The target is RNA 2',3'-cyclic phosphodiesterase from the Parcubacteria group.

Target sequence: MNYLRLFISLPVDAATTREITKKFTGLNLPWEKLKLIQPDQIHLTLKFLGDTPIDKIPPLIATLQEIKLNFQYLELTIENSIIFNSKTPKVLALKIKENKKLQTLFKAIEEKLFSAGLAHRENKKFSAHLNLARIKKTSQHKEFAKFTDWQVHKIIQASYFELKESVLTKKGPEYTTLQTFDL

Starting binder sequence: MSLRQLERRVRNLTQIVAALRRYIRETGNPGPSVIDALRRFEARLARAKAALEAEIARERRRQ

Structure prediction before any mutation:
């Protein structure tokens, strides 16, 4: 049985991702140590499914279709820059401020997939964020002080969520959308 | 996209289409999103097959 590496994500509107990326790439950072996430790949992960048998794709689509929240779209507020992980820097990201509709969507996905036997519940608290760059060389947090000092106060919009495949390549991950779902 | 990447894409899309068809056959009411997915994946598979054929032809011309 072939497996695909799957995740569920909320894409962000293109104008906003381009603006964020323009400002981000203007920061004085050690760019030789970073792999930029392109604007069209910036997204908010709602659920990581991991290696998933292809036979699970049809019931995943059917189950996710059952989520009818009728939000039309979400407005999300960037709270602050953050570096994951706190011990060893791996990712430069933007943290999303707590949002009730987003939490409702996250919880609906968790419950529907768990009830259908398609995914396990996550033990960690949901921490919404947008990854902007991966750190590809061993580094210390102090090297990215200009990022942690960066003040970003932006509202972002999303109008649907997606079931996506992730394929690791020599150039990094590449994403393919399998299906979209209205909010 | 390389020949190997195109072959992998065709193989995976073939399996997804087969899984979607089997799911629709085995359920009494698969829902509109599953029907739409089948149509979209069938179109993606047709395009992937055409791309593979084009790359095979290019490789033969190089040899």
């Amino acid at each position: 049985m072939n497996y695909l590496r799957l995740f569920i994500s909320l894409p962000v509107d293109a104008a906003t991702t381009r603006e964020i990326t323009k400002k981000f790439t203007g920061l004085n950072l050690p760019w030789e140590k970073l792999k930029l996430i392109q604007p069209d790949q910036i997204h908010l992960t709602l659920k990581f499914l991991g290696d998933t048998p292809i036979d699970k794709i049809p019931p995943l689509i059917a189950t996710l279709q059952e989520i009818k929240l009728n939000f039309q779209y979400l407005e999300l507020t960037i709270e602050n820059s953050i570096i994951f992980n706190s011990k060893t820097p791996k990712v430069l990201a933007l943290k999303i401020k707590e949002n009730k509709k987003l939490q409702t969507l996250f919880k609906a996905i968790e419950e529907k997939l768990f009830s259908a036997g398609l995914a396990h519940r996550e033990n960690k608290k949901f921490s919404a964020h947008l990854n902007l760059a991966r750190i590809k060389k061993t580094s210390q947090h102090k090297e990215f002080a200009k990022f942690t000092d960066w003040q970003v106060h932006k509202i972002i919009q999303a109008s649907y969520f997606e079931l996506k495949e992730s394929v690791l390549t020599k150039k990094g991950p590449e994403y393919t959308t399998l299906q979209t779902f209205d909010l | 996209m390389s020949l190997r990447q195109l072959e992998r894409r065709v193989r995976n899309l073939t399996q997804i289409v087969a899984a979607l068809r089997r799911y629709i056959r085995e359920t009494g009411n698969p829902g509109p999103s599953v029907i739409d997915a089948l149509r979209r994946f069938e179109a993606r598979l047709a395009r992937a097959k055409a791309a593979l054929e084009a790359e095979i032809a290019r490789e033969r011309r190089r040899q």

All structures here, and every gain, loss or lack of change, were computed rather than measured.

## Mutant 1: Q15L

Q15, on the binder's first helix, hydrogen-bonded to the target's N2 and packed against N2 and I54. With leucine there, the design ranked higher and became the running best. L15 gave up the hydrogen bond but kept the packing, so a nonpolar side chain probably suited the greasy surface of I54 better than an amide.

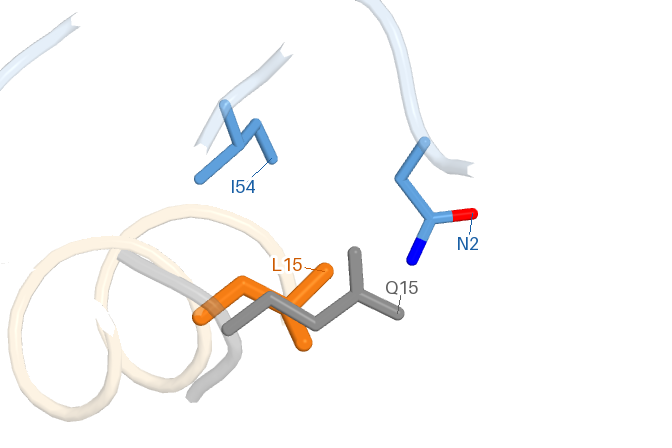
Q15L beside target N2 and I54, with the old side chain gray, the new one orange and target residues blue. Dashes in these pictures mark polar contacts in a single prediction; the discussion ignores those that don't recur across predictions.

## Mutant 2: L15Y, A37K, R40N, F41L

Binder L15 lay against target N2 and I54. On the second helix, A37 grazed target I61 and Q179, R40 grazed Q179, and F41 rested on L178. The mutant ranked far lower, with no reliable pose. Crowding at 15 or 37, or reduced coverage of L178, could each have contributed.

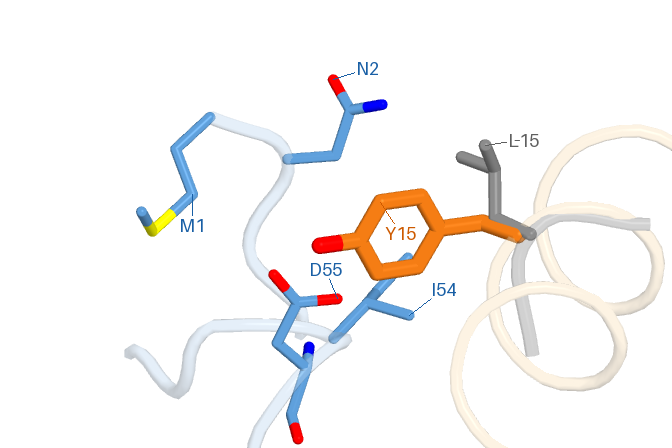
L15Y, overlaid on the earlier pose, with target M1, N2, I54 and D55.

## Mutant 3: Y23T, F41R

The binder's Y23 covered target P58, P59 and A62, while its F41 covered L178. Replacing both was computed to be strongly unfavorable, and the binder could not be placed with confidence. Losing aromatic rings from nonpolar patches on both helices was a likely cause, though their shares could not be separated.

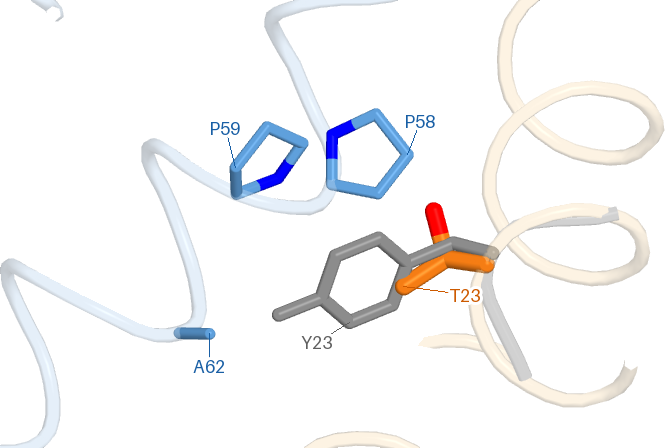
Y23T, superimposed on the earlier pose, near target P58, P59 and A62.

## Mutant 4: L15V, R40T

L15 touched the target's N2 and I54, and R40 only brushed its Q179. The modelled interface deteriorated sharply. V15 still met I54 but no longer N2, and T40 made no lasting contact. The shorter side chains may have lacked reach, and both are β-branched, a shape that helices accommodate less readily.

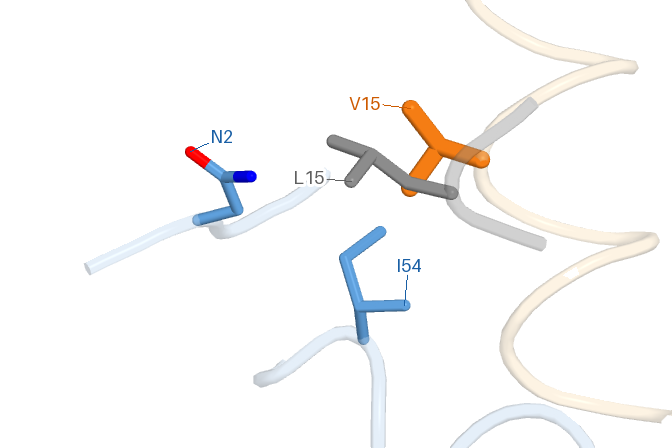
L15V with target N2 and I54.

## Mutant 5: L20F

L20, on the first helix, packed against the target's P58. Phenylalanine in its place ranked much lower and left the pose uncertain. The larger ring may have been hard to fit among these particular neighbors, but there were no dependable contacts to confirm that.

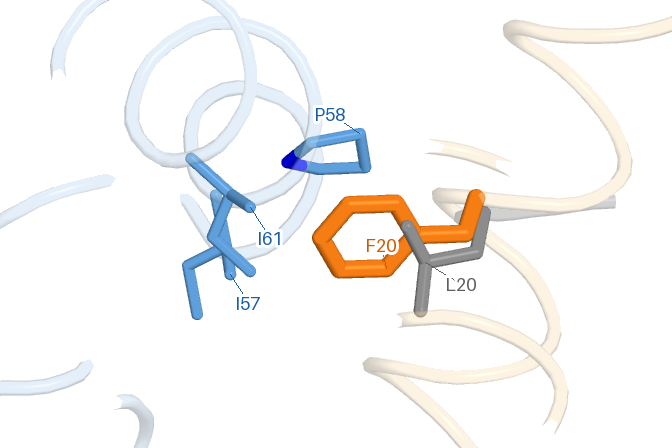
L20F, laid onto the earlier pose, with target I57, P58 and I61.

## Mutant 6: N12Y, L20G, Y23A, S33E

Binder N12 lightly touched target L4, L20 and Y23 shared P58, Y23 also reached P59 and A62, and S33 lay against Q65. The combination was computed to be highly unfavorable, yielding no trustworthy pose. Glycine and alanine removed much of the surface covering the target's prolines, a plausible cause, though the other substitutions may also have mattered.

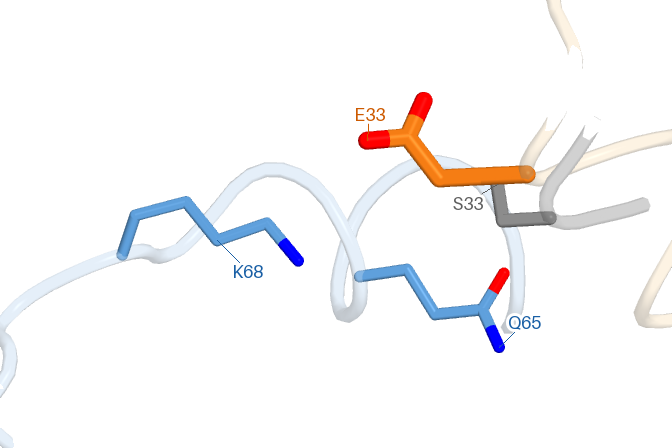
S33E near target Q65 and K68.

## Mutant 7: R8V

R8, early in the first helix, had no steady partner on the target. The ranking was essentially unchanged, and R8 was retained. Valine found no partner either, suggesting that this position lay outside the core of the interface.

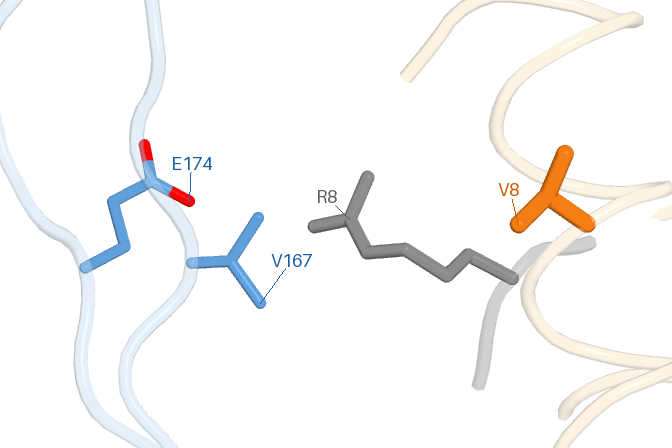
R8V with target V167 and E174.

## Mutant 8: A19R

The binder's small A19 sat against the target's P58. With arginine, the design ranked far lower and had no well-defined pose. Where a methyl group already reaches the target, a long, charged side chain probably has too little room.

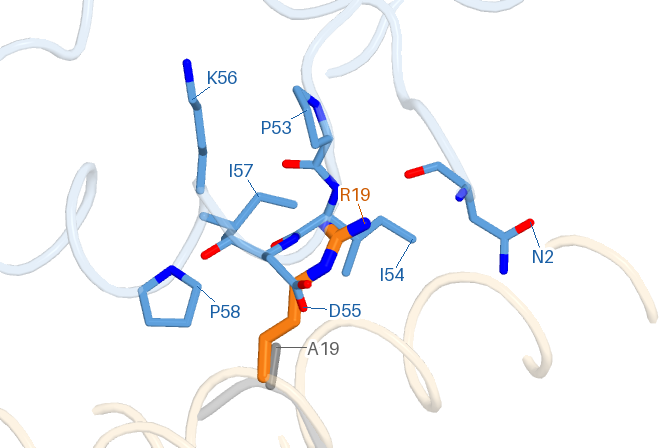
A19R, overlaid on the earlier pose, with target N2 and the stretch from P53 to P58.

## Mutant 9: Q5K, R8K, R22Q, Y23H

Neither Q5 nor R8 steadily touched the target, whereas R22 formed a salt bridge with its D55 and Y23 spanned its P58, P59 and A62. The modelled interface deteriorated greatly. K5 just reached target E174, K8 stayed free, Q22 lost the salt bridge, and H23 kept the prolines but not A62. The lost charge pair and smaller ring were the likeliest reasons.

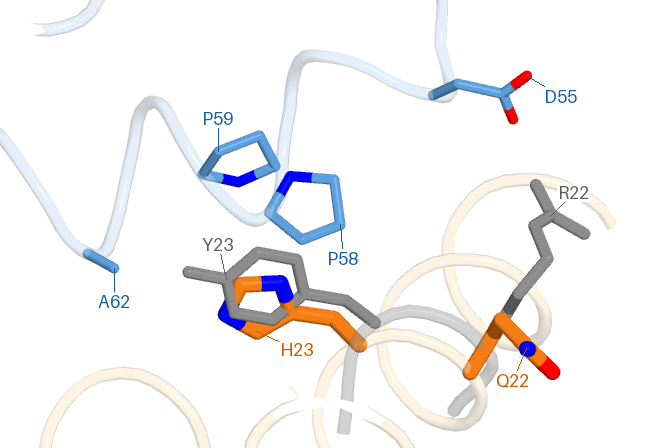
Y23H and R22Q with target D55, P58, P59 and A62.

## Mutant 10: I16T, S33R, V34I, R40M

Binder I16 nestled against target I54 and I57. On the second helix, S33 met target Q65, V34 met A62, and R40 skimmed Q179. This set ranked much lower, and no convincing pose emerged. Polarity at 16 or bulk at 33 might have been responsible, but no substitution was isolated.

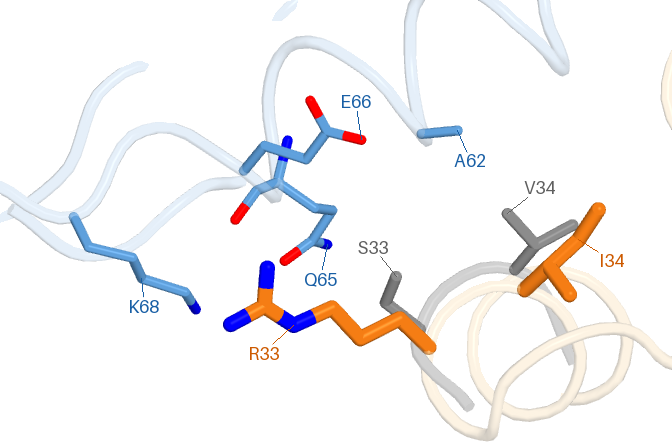
S33R and V34I, superimposed on the earlier pose, with target A62, Q65, E66 and K68.

## Mutant 11: L20F, R40K

L20 contacted the target's P58, and R40 made glancing contact with its Q179. Together, the substitutions were computed to be favorable, and both entered the running best. F20 spread across target I57, P58 and I61, while K40 hydrogen-bonded to Q179. Binder A19 moved from target P58 to I54, R44 gained a salt bridge to E165, and L15 and I16 lost I54 and I57, respectively.

Since L20F alone had ranked far lower, its effect apparently depended on context. Lysine may have permitted a shift that accommodated the ring, although R40K was never tested alone.

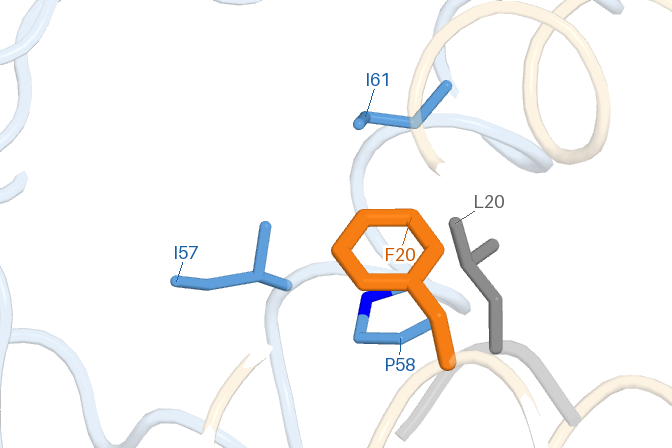
L20F with target I57, P58 and I61.

## Mutant 12: V34I

V34, on the second helix, now packed against the target's I61 and A62. The modelled interface improved with isoleucine, which was carried forward. I34 had the same partners, so its extra carbon perhaps filled the space more snugly.

Elsewhere, binder R8 gained a salt bridge to target E165, N12 packed on L4 and L15 regained I54. The N12 hydrogen bond to target N2, I16 packing on L4 and an S33 backbone hydrogen bond to Q179 were lost.

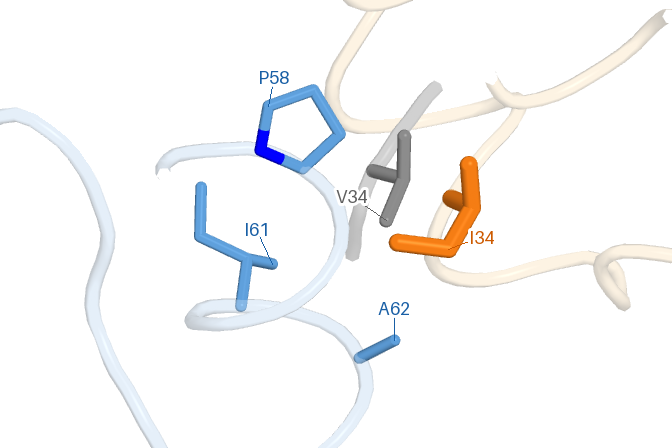
V34I beside target P58, I61 and A62.

## Mutant 13: I16E, I34T

Binder I16 lay on target I54 and I57, and binder I34 on target I61 and A62. The mutant ranked far lower, with its placement unresolved. Setting a charge and a hydroxyl against these nonpolar surfaces probably cost hydration without offering polar partners in return.

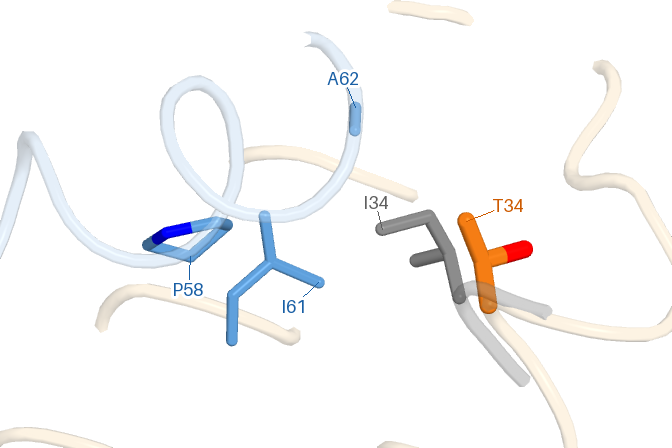
I34T, laid onto the earlier pose, with target P58, I61 and A62.

## Mutant 14: R44E

R44, on the second helix, hydrogen-bonded to the backbone of target T177 and L178 and packed on L178. Reversing its charge was computed to be roughly neutral, so the running best stood. E44 had no persistent contact, but binder K40 gained a hydrogen bond to the L178 backbone, possibly compensating.

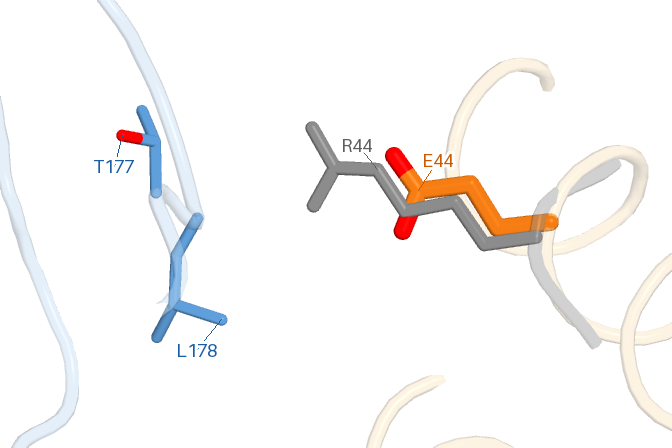
R44E near target T177 and L178.

## Mutant 15: T14I, R44M

T14 had no steady target contact, while R44 engaged the target's T177 and L178. The pair ranked about level with the running best and was not kept. I14 remained uninvolved, M44 grazed target T176, T177 and L178, and binder N12 gained packing on target I54. The arginine's hydrogen bonds again seemed dispensable.

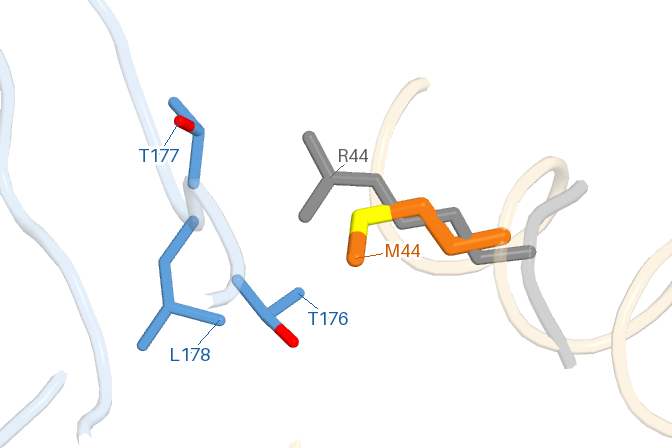
R44M with target T176, T177 and L178.

## Mutant 16: R8Q, G31S, K40D, R44M

Binder R8 formed a salt bridge with target E165 and packed on V167, and R44 engaged T177 and L178. Neither K40 nor the loop residue G31 steadily touched the target. The mutant ranked higher and became the running best.

D40 hydrogen-bonded to target Q179, while Q8 brushed N2, S31 brushed Q65 and M44 brushed T176 through L178. Binder N12 gained a hydrogen bond to target N2 and packing on I54, and S33 a backbone hydrogen bond to Q65, while A19 lost I54. The new hydrogen bonds may have outweighed the lost arginine contacts, but no single substitution could be credited.

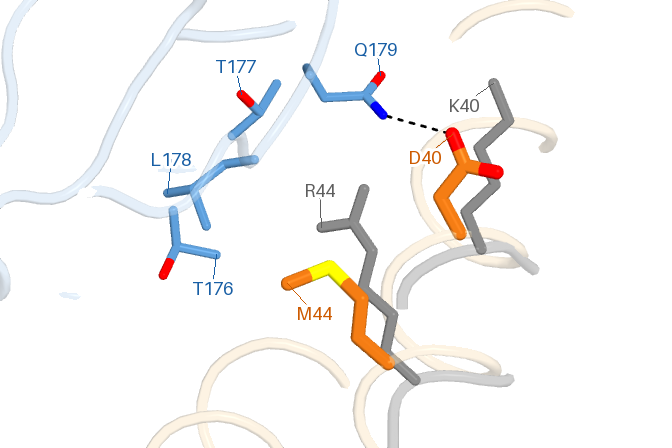
R44M and K40D with target T176, T177, L178 and Q179.

## What the predictions favor

Mutant 16 was the overall best, ranking far above the start with a confidently predicted interface. It carried R8Q, Q15L, L20F, G31S, V34I, R40D and R44M.

Final sequence: MSLRQLEQRVRNLTLIVAAFRRYIRETGNPSPSIIDALRDFEAMLARAKAALEAEIARERRRQ

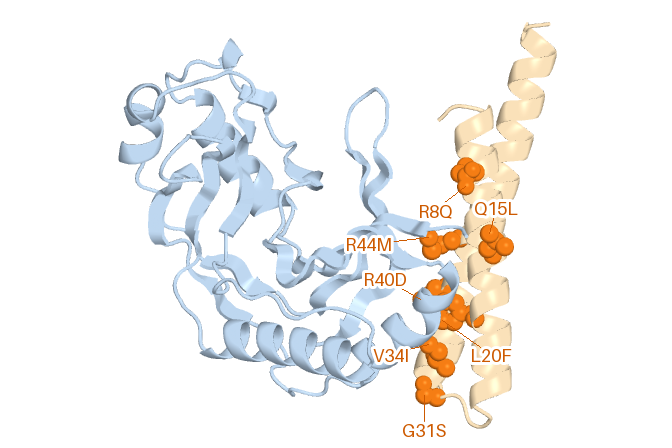
The final complex, with the target pale blue, the binder pale orange and side chains that differ from the start as orange spheres.

The predictions favor nonpolar coverage of the target's helical surface from I54 to A62. On the binder, that means leucine at 15, isoleucine at 16 and 34, a small residue at 19 and tyrosine at 23, with phenylalanine at 41 extending the patch to target L178. Phenylalanine at 20 was favorable only once position 40 had also changed.

Around this core, the best model paired binder R22 with target D55, N12 with N2, S33 with Q65 and D40 with Q179. Binder positions 8, 14 and 44 appeared tolerant.

The predictions argue against arginine at 19 and, less certainly because these changes came in groups, against polar residues at 16 or 34, smaller side chains at 15, 20, 23 or 41, bulky ones at 33, and losing the positive charge at 22.